Tuning a nanobody against HypA

The target is the hydrogenase maturation factor HypA: MHEASIVTELLRIASDECSKNGYTKIDSIKVIVGRATGVMTDALLFAFNVLKEDTLAKEANLIIEEIPVRGVCKDCGKEFESNENYLIFECPSCGSFSVNIISGKELNITEMEVSQ

The starting binder is a nanobody of 123 residues: EVQLVESGGGLVQPGRSLTLSCAASGFVSINSAMGWYRQAPGKQRELVAAIASGSTDYADSVKGRFTISRDNAKNSIYLQMNSLRPEDTALYYCAKSDELPLDPGSGVEYDYWGQGTQVTVSS

The site combines a HypA helix, carrying L10, I13, D16, E17 and K20, with a neighboring strand that runs from L107 to T110. The nanobody's CDR1 loop meets the helix, CDR2 sits near the target's R12, and CDR3 lies along the strand. Residues are numbered sequentially along each chain, not by an antibody scheme. All structures and outcomes here are predictions, and real binding may differ.

What happens when the binder takes S29E in CDR1 and L102Y in CDR3? The variant is inferior to the start by the score. S29 originally hydrogen bonds to the target's E17, while L102 rests against the target's L10, L107 and I109. With both mutations, the model cannot place the binder reliably. Repulsion between glutamates or a hydroxyl among hydrophobic side chains could be responsible, but the pair does not separate them.

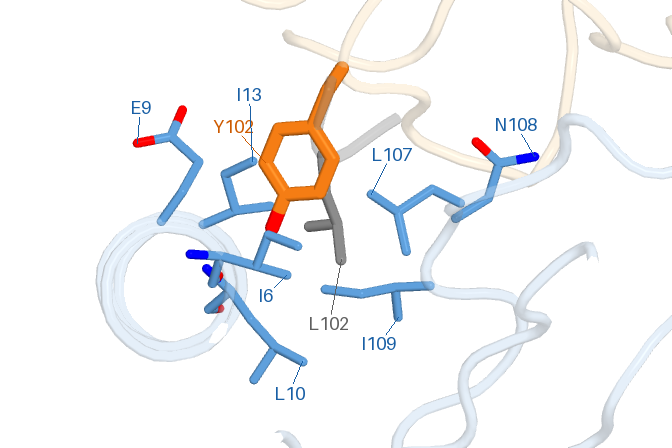
L102Y overlaid on the earlier pose near target L10, L107 and I109, with the old side chain gray, the new one orange and target residues blue. In every panel, a dashed line is a polar contact in that particular model; the text follows the consensus of the predictions, so the two can differ.

How does L102F fare alone? By the model, it is less likely to bind than the start. Leucine makes hydrophobic contacts and a backbone hydrogen bond to the target's L107, whereas phenylalanine yields no dependable arrangement. Even without a hydroxyl, a ring seems hard to accommodate in this sequence.

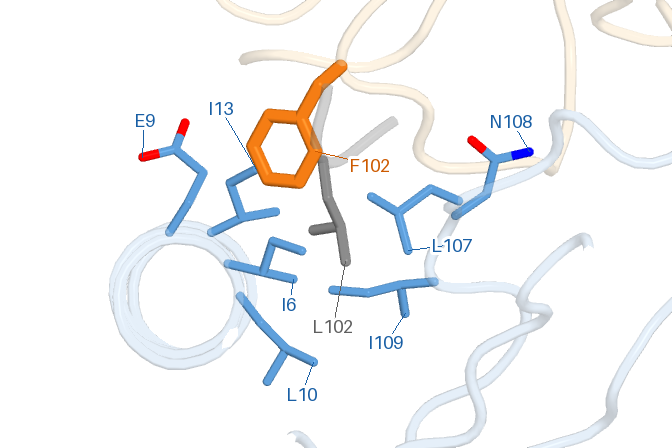
L102F overlaid on the earlier pose, among target I6, L10, L107 and I109.

What about N31L in CDR1? This mutation is predicted to be damaging, so the start remains the current lead. N31 touches the target's I13 and hydrogen bonds to its E17 through both side chain and backbone. The leucine variant's position is uncertain, plausibly because its side chain cannot donate a hydrogen bond to the acidic helix surface.

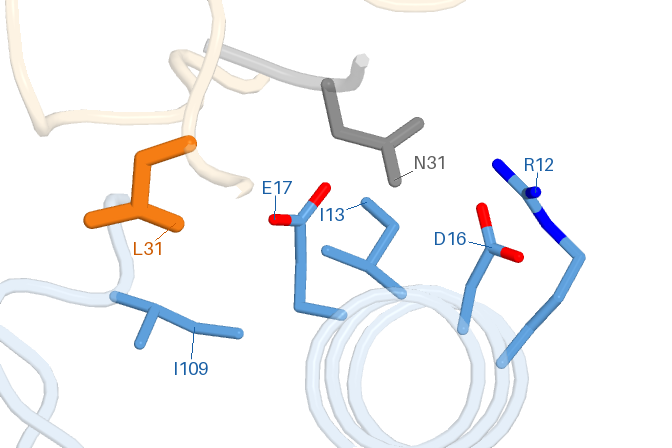
N31L overlaid on the earlier pose, beside target I13, D16 and E17.

What does I30Y do, one position earlier? The variant is far superior by the score and becomes the current lead. Isoleucine lies against the target's D16 and K20, with a backbone hydrogen bond to its E17, while tyrosine keeps only the K20 contact. An aromatic ring may suit the long lysine side chain, though the contacts alone do not explain so large a gain.

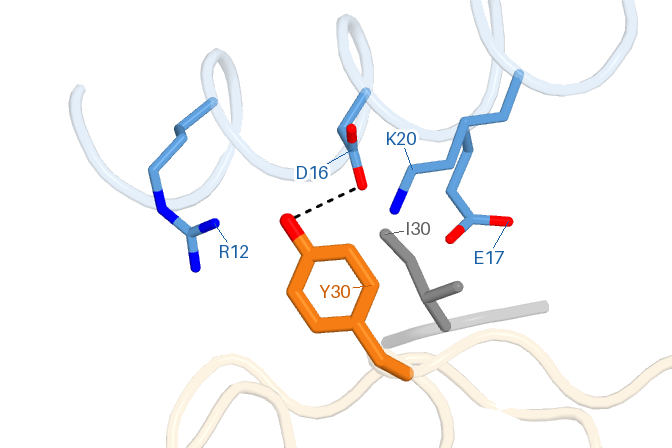
I30Y beside target D16, E17 and K20.

With Y30 carried forward, how does L102F fare? The model finds it much less likely to bind than the current lead. Leucine's contacts with the target's L10, L107 and I109 give way to an unreliable placement. The change in CDR1 apparently does nothing to help CDR3 accommodate the ring.

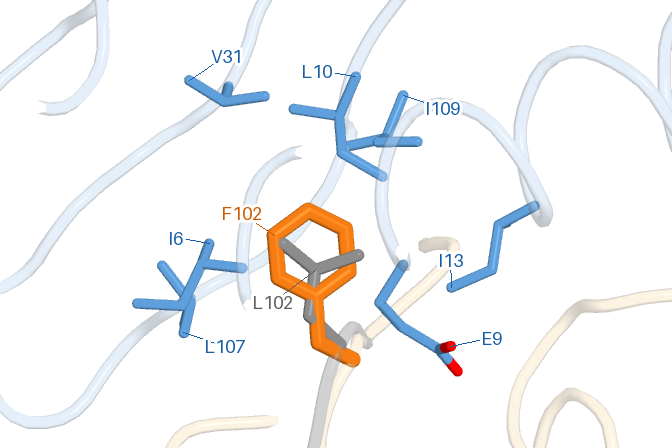
L102F among target L10, V31, L107 and I109.

What comes of pairing N31W with L100K? The predicted damage is large. In the current lead, N31 hydrogen bonds to the target's D16 and E17, and L100 in CDR3 nestles among the target's I13, E17 and I109. The variant cannot be positioned with any certainty. Tryptophan may be too bulky for the polar site, and lysine brings a charge to a largely hydrophobic one, so either could be at fault.

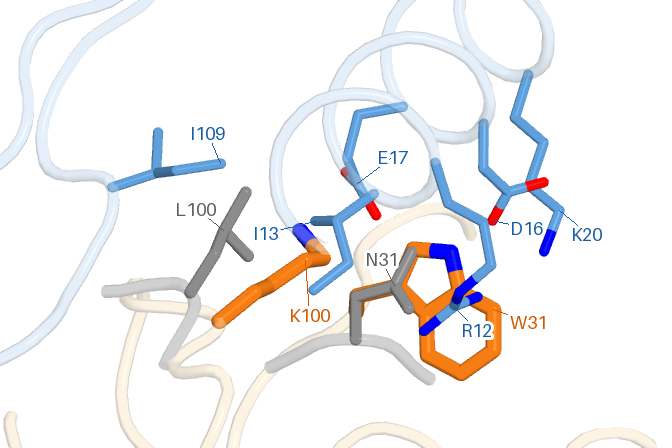
N31W and L100K overlaid on the earlier pose, near target I13, D16, E17 and I109.

And L100I by itself? It is predicted to be tolerated, scoring about level with the current lead, and is not kept. Isoleucine retains contact with the target's I13 and E17 and the backbone hydrogen bond to its I109, although the packing against I109 drops away. The two side chains are equal in size and both hydrophobic, which probably makes the exchange easy.

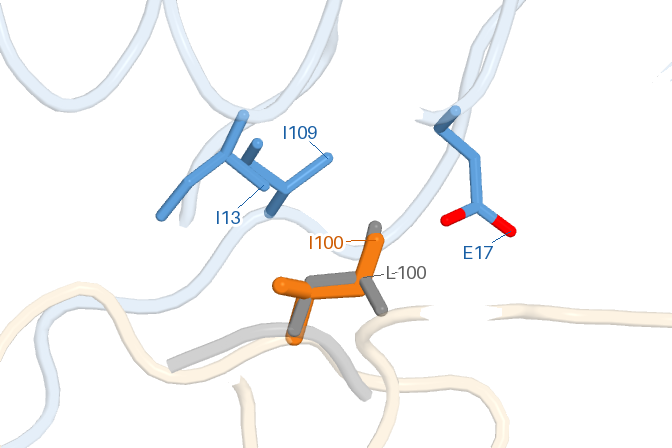
L100I beside target I13, E17 and I109.

What if N31L comes with L100F? This variant is much less likely to bind, by the model, and its placement is unresolved. It gives up the amide that bonds to the target's D16 and E17 and puts a ring where leucine meets the target's I13 and I109. N31L is already unfavorable alone in the starting design, so the share due to L100F is unknown.

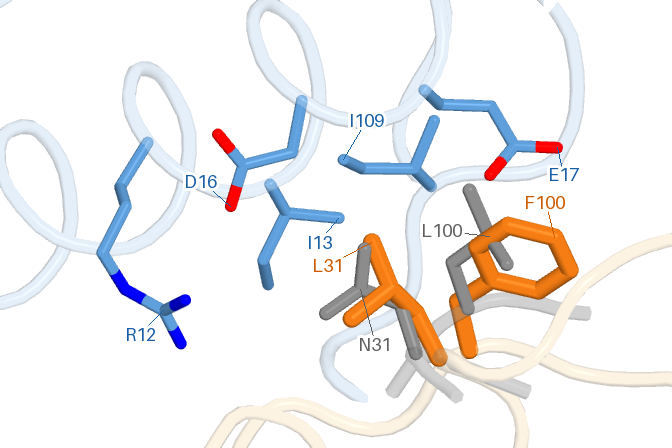
N31L and L100F near target I13, D16, E17 and I109.

What is the effect of S53R in CDR2? The score is essentially unchanged, and serine stays. S53 only grazes the target's R12 and I13 in the current lead. Arginine forms a salt bridge with the target's E9 and leans on its I13, while the binder's N31 gains packing against the target's E17. However, the new positive charge also sits near the target's R12, which may cancel the benefit.

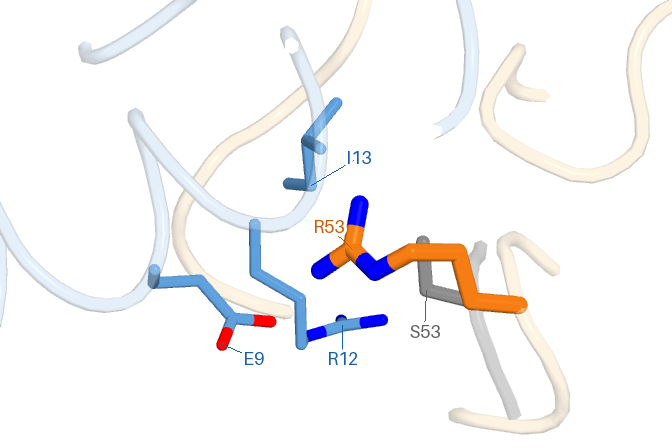
S53R near target E9, R12 and I13.

How does the design respond to E99F in CDR3? It becomes far inferior by the score. E99 hydrogen bonds to the target's N108 and rests against its T110, and with phenylalanine the model settles on no clear complex. Both partners are polar, so this face of the strand probably favors a side chain that can hydrogen bond.

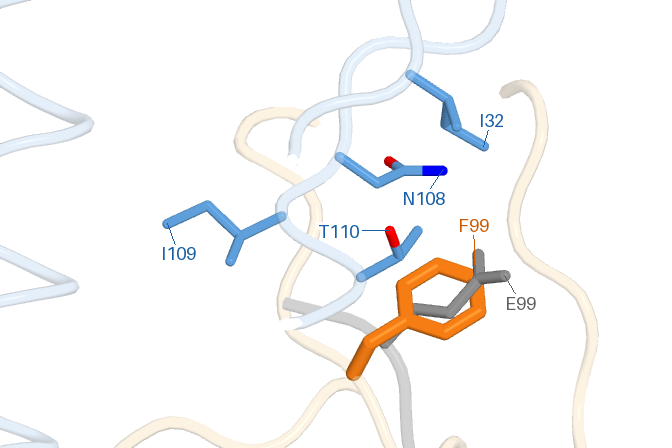
E99F overlaid on the earlier pose, beside target I32, N108 and T110.

What about S106T, further along CDR3? It is predicted to be highly damaging. Serine sits against the target's L107 and hydrogen bonds to its N108, but the threonine variant has no dependable fit. Since the hydroxyl survives, the extra methyl group may crowd the strand or alter the shape of the loop.

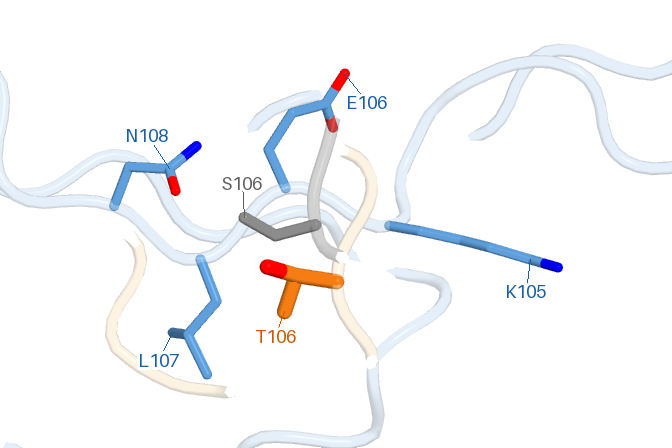
S106T near target K105, E106, L107 and N108.

Where does P101L leave the binder? Far less likely to bind, according to the model, and without a reliable position. P101 only brushes the target's I13, L107 and N108, so direct contacts explain little. Proline restricts the backbone and may hold its CDR3 neighbors, L100 and L102, in line with the target's strand.

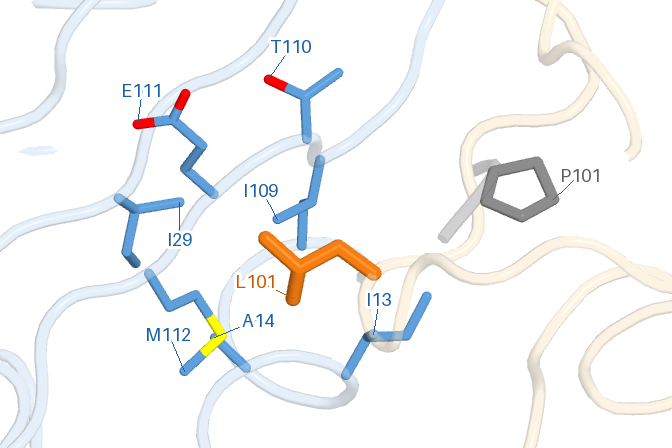
P101L overlaid on the earlier pose, with target I13, I109 and T110.

What happens when L100I and L102F are made together? The pair is predicted to be advantageous, and this variant becomes the current lead. F102 keeps leucine's contacts with the target's L10, L107 and I109 and also reaches its I6, V31 and N108. I100 lies against the target's E17 and I109, leaving I13, and both positions keep their backbone bonds to the strand. The binder's D103 now touches the target's L107, and S106 hydrogen bonds to that residue's backbone. Neither mutation helps alone, which suggests that isoleucine's different branching lets the ring settle between helix and strand.

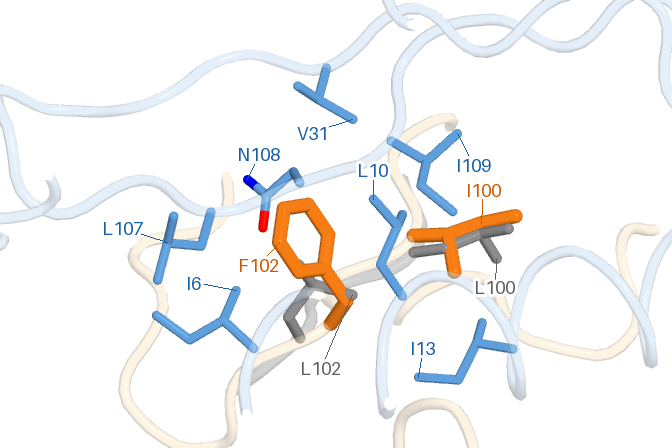
L100I and L102F among target I6, L10, V31, L107 and I109.

How do F27I and P101Y fare in this new background? The variant is far inferior by the score, with no convincing placement. In the current lead, F27 in CDR1 makes only slight contact with the target's N21, and P101 is similarly peripheral. Either residue may matter for shaping its loop, an idea consistent with the P101L result.

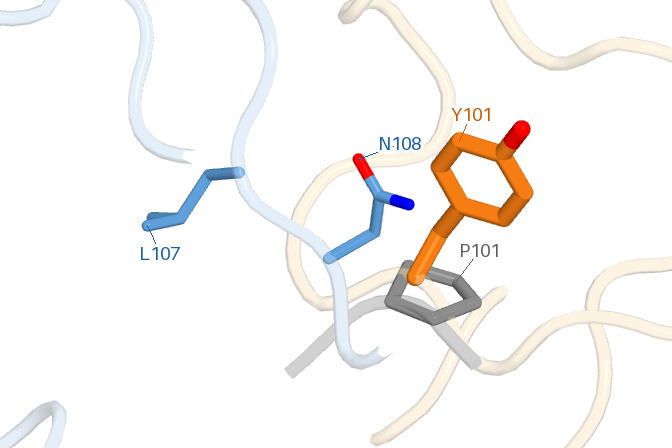
P101Y beside target L107 and N108.

What follows from D98Y with E99L in CDR3? The model rates binding as much less likely and leaves the complex ill defined. D98 hardly reaches the target's I109, whereas E99 hydrogen bonds to the target's N108. Losing that bond would fit the E99F result, though tyrosine at position 98 could do harm of its own.

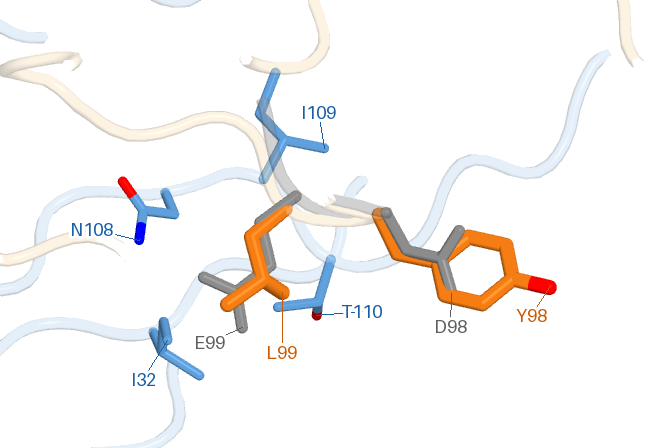
D98Y and E99L overlaid on the earlier pose, near target N108, I109 and T110.

And Y30F together with S106T? The combination is predicted to be severely damaging. In the current lead, Y30 rests on the target's K20 and N21 with a backbone bond to its E17, and S106 bonds to the target's L107. The variant's contacts cannot be assigned with confidence. Because S106T alone is very costly in the previous lead, this says little about the tyrosine hydroxyl.

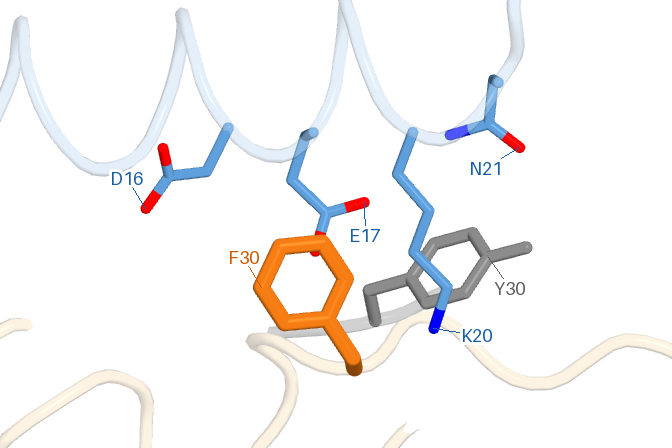
Y30F near target D16, E17, K20 and N21.

What do Y30E and D98F bring? By the score, a greatly inferior variant. E30 forms a salt bridge with the target's K20 but comes close to its negatively charged D16, and the binder's positions 30 and 31 both lose their backbone bonds to the target's E17. F98 merely skims the target's I109 and T110. Repulsion at the helix is a plausible cause, but an effect of D98F on CDR3 cannot be excluded.

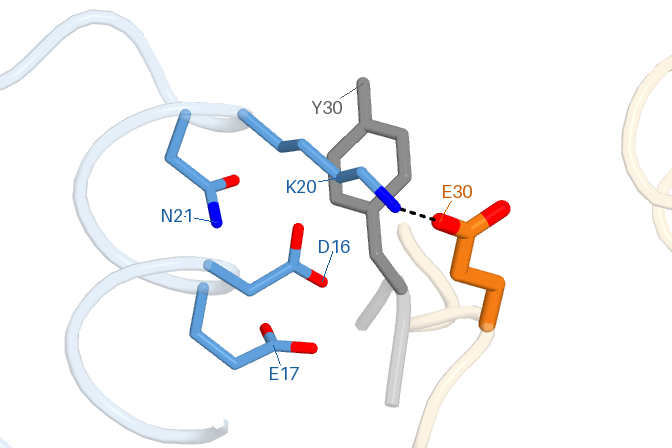
Y30E beside target D16, E17, K20 and N21.

How does Y30L fare alongside F102L? This variant is much less likely to bind, by the model. L30 keeps the target's K20 and the backbone bond to its E17 but loses its N21. L102 no longer reaches the target's I6, V31 or N108. The binder's I100 shifts its packing from the target's I109 to I13, and D103 lets go of the target's L107. Both smaller side chains cover less of the site, so both may contribute.

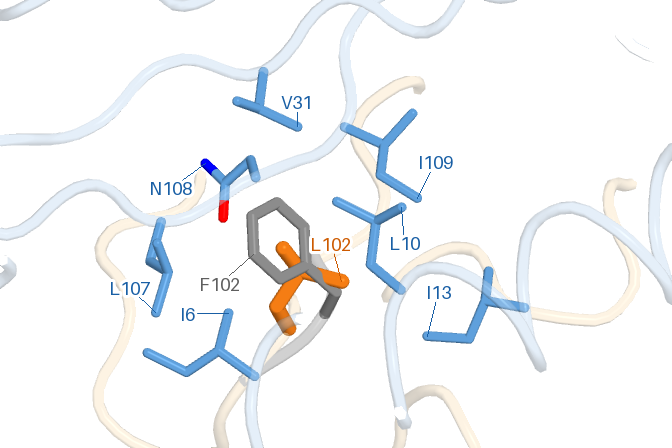
F102L among target I6, L10, V31, L107 and I109.

The best design overall carries I30Y, L100I and L102F: EVQLVESGGGLVQPGRSLTLSCAASGFVSYNSAMGWYRQAPGKQRELVAAIASGSTDYADSVKGRFTISRDNAKNSIYLQMNSLRPEDTALYYCAKSDEIPFDPGSGVEYDYWGQGTQVTVSS

It is far superior to the start by the score, and its predicted interface is moderately confident.

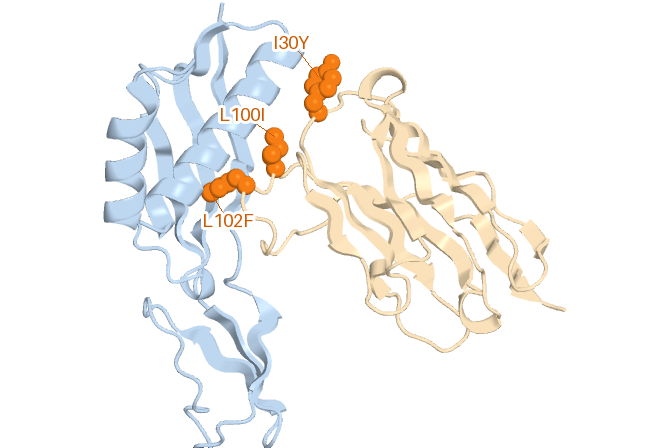
The whole final complex, with HypA pale blue, the nanobody pale orange and the side chains changed by I30Y, L100I and L102F as orange spheres.

The predictions favor a binder that engages both the helix and the strand of HypA. At the helix, that means tyrosine at binder position 30 against the target's K20 and N21, flanked by the small hydrogen bond donors S29 and N31 facing the acidic patch around the target's E17. At the strand, it means backbone pairing through binder positions 100 and 102, with hydrophobic side chains chosen together: phenylalanine at 102 is favored with isoleucine at 100 and disfavored with leucine there. The binder's E99 and S106 supply polar contacts, and P101 probably supports the loop's shape.

The model disfavors leucine at binder position 31, a hydrophobic replacement for E99, the loss of P101 and even the small step from serine to threonine at 106. New charges also call for care, because this helix places opposite charges close together, and a salt bridge to one can bring repulsion from its neighbor.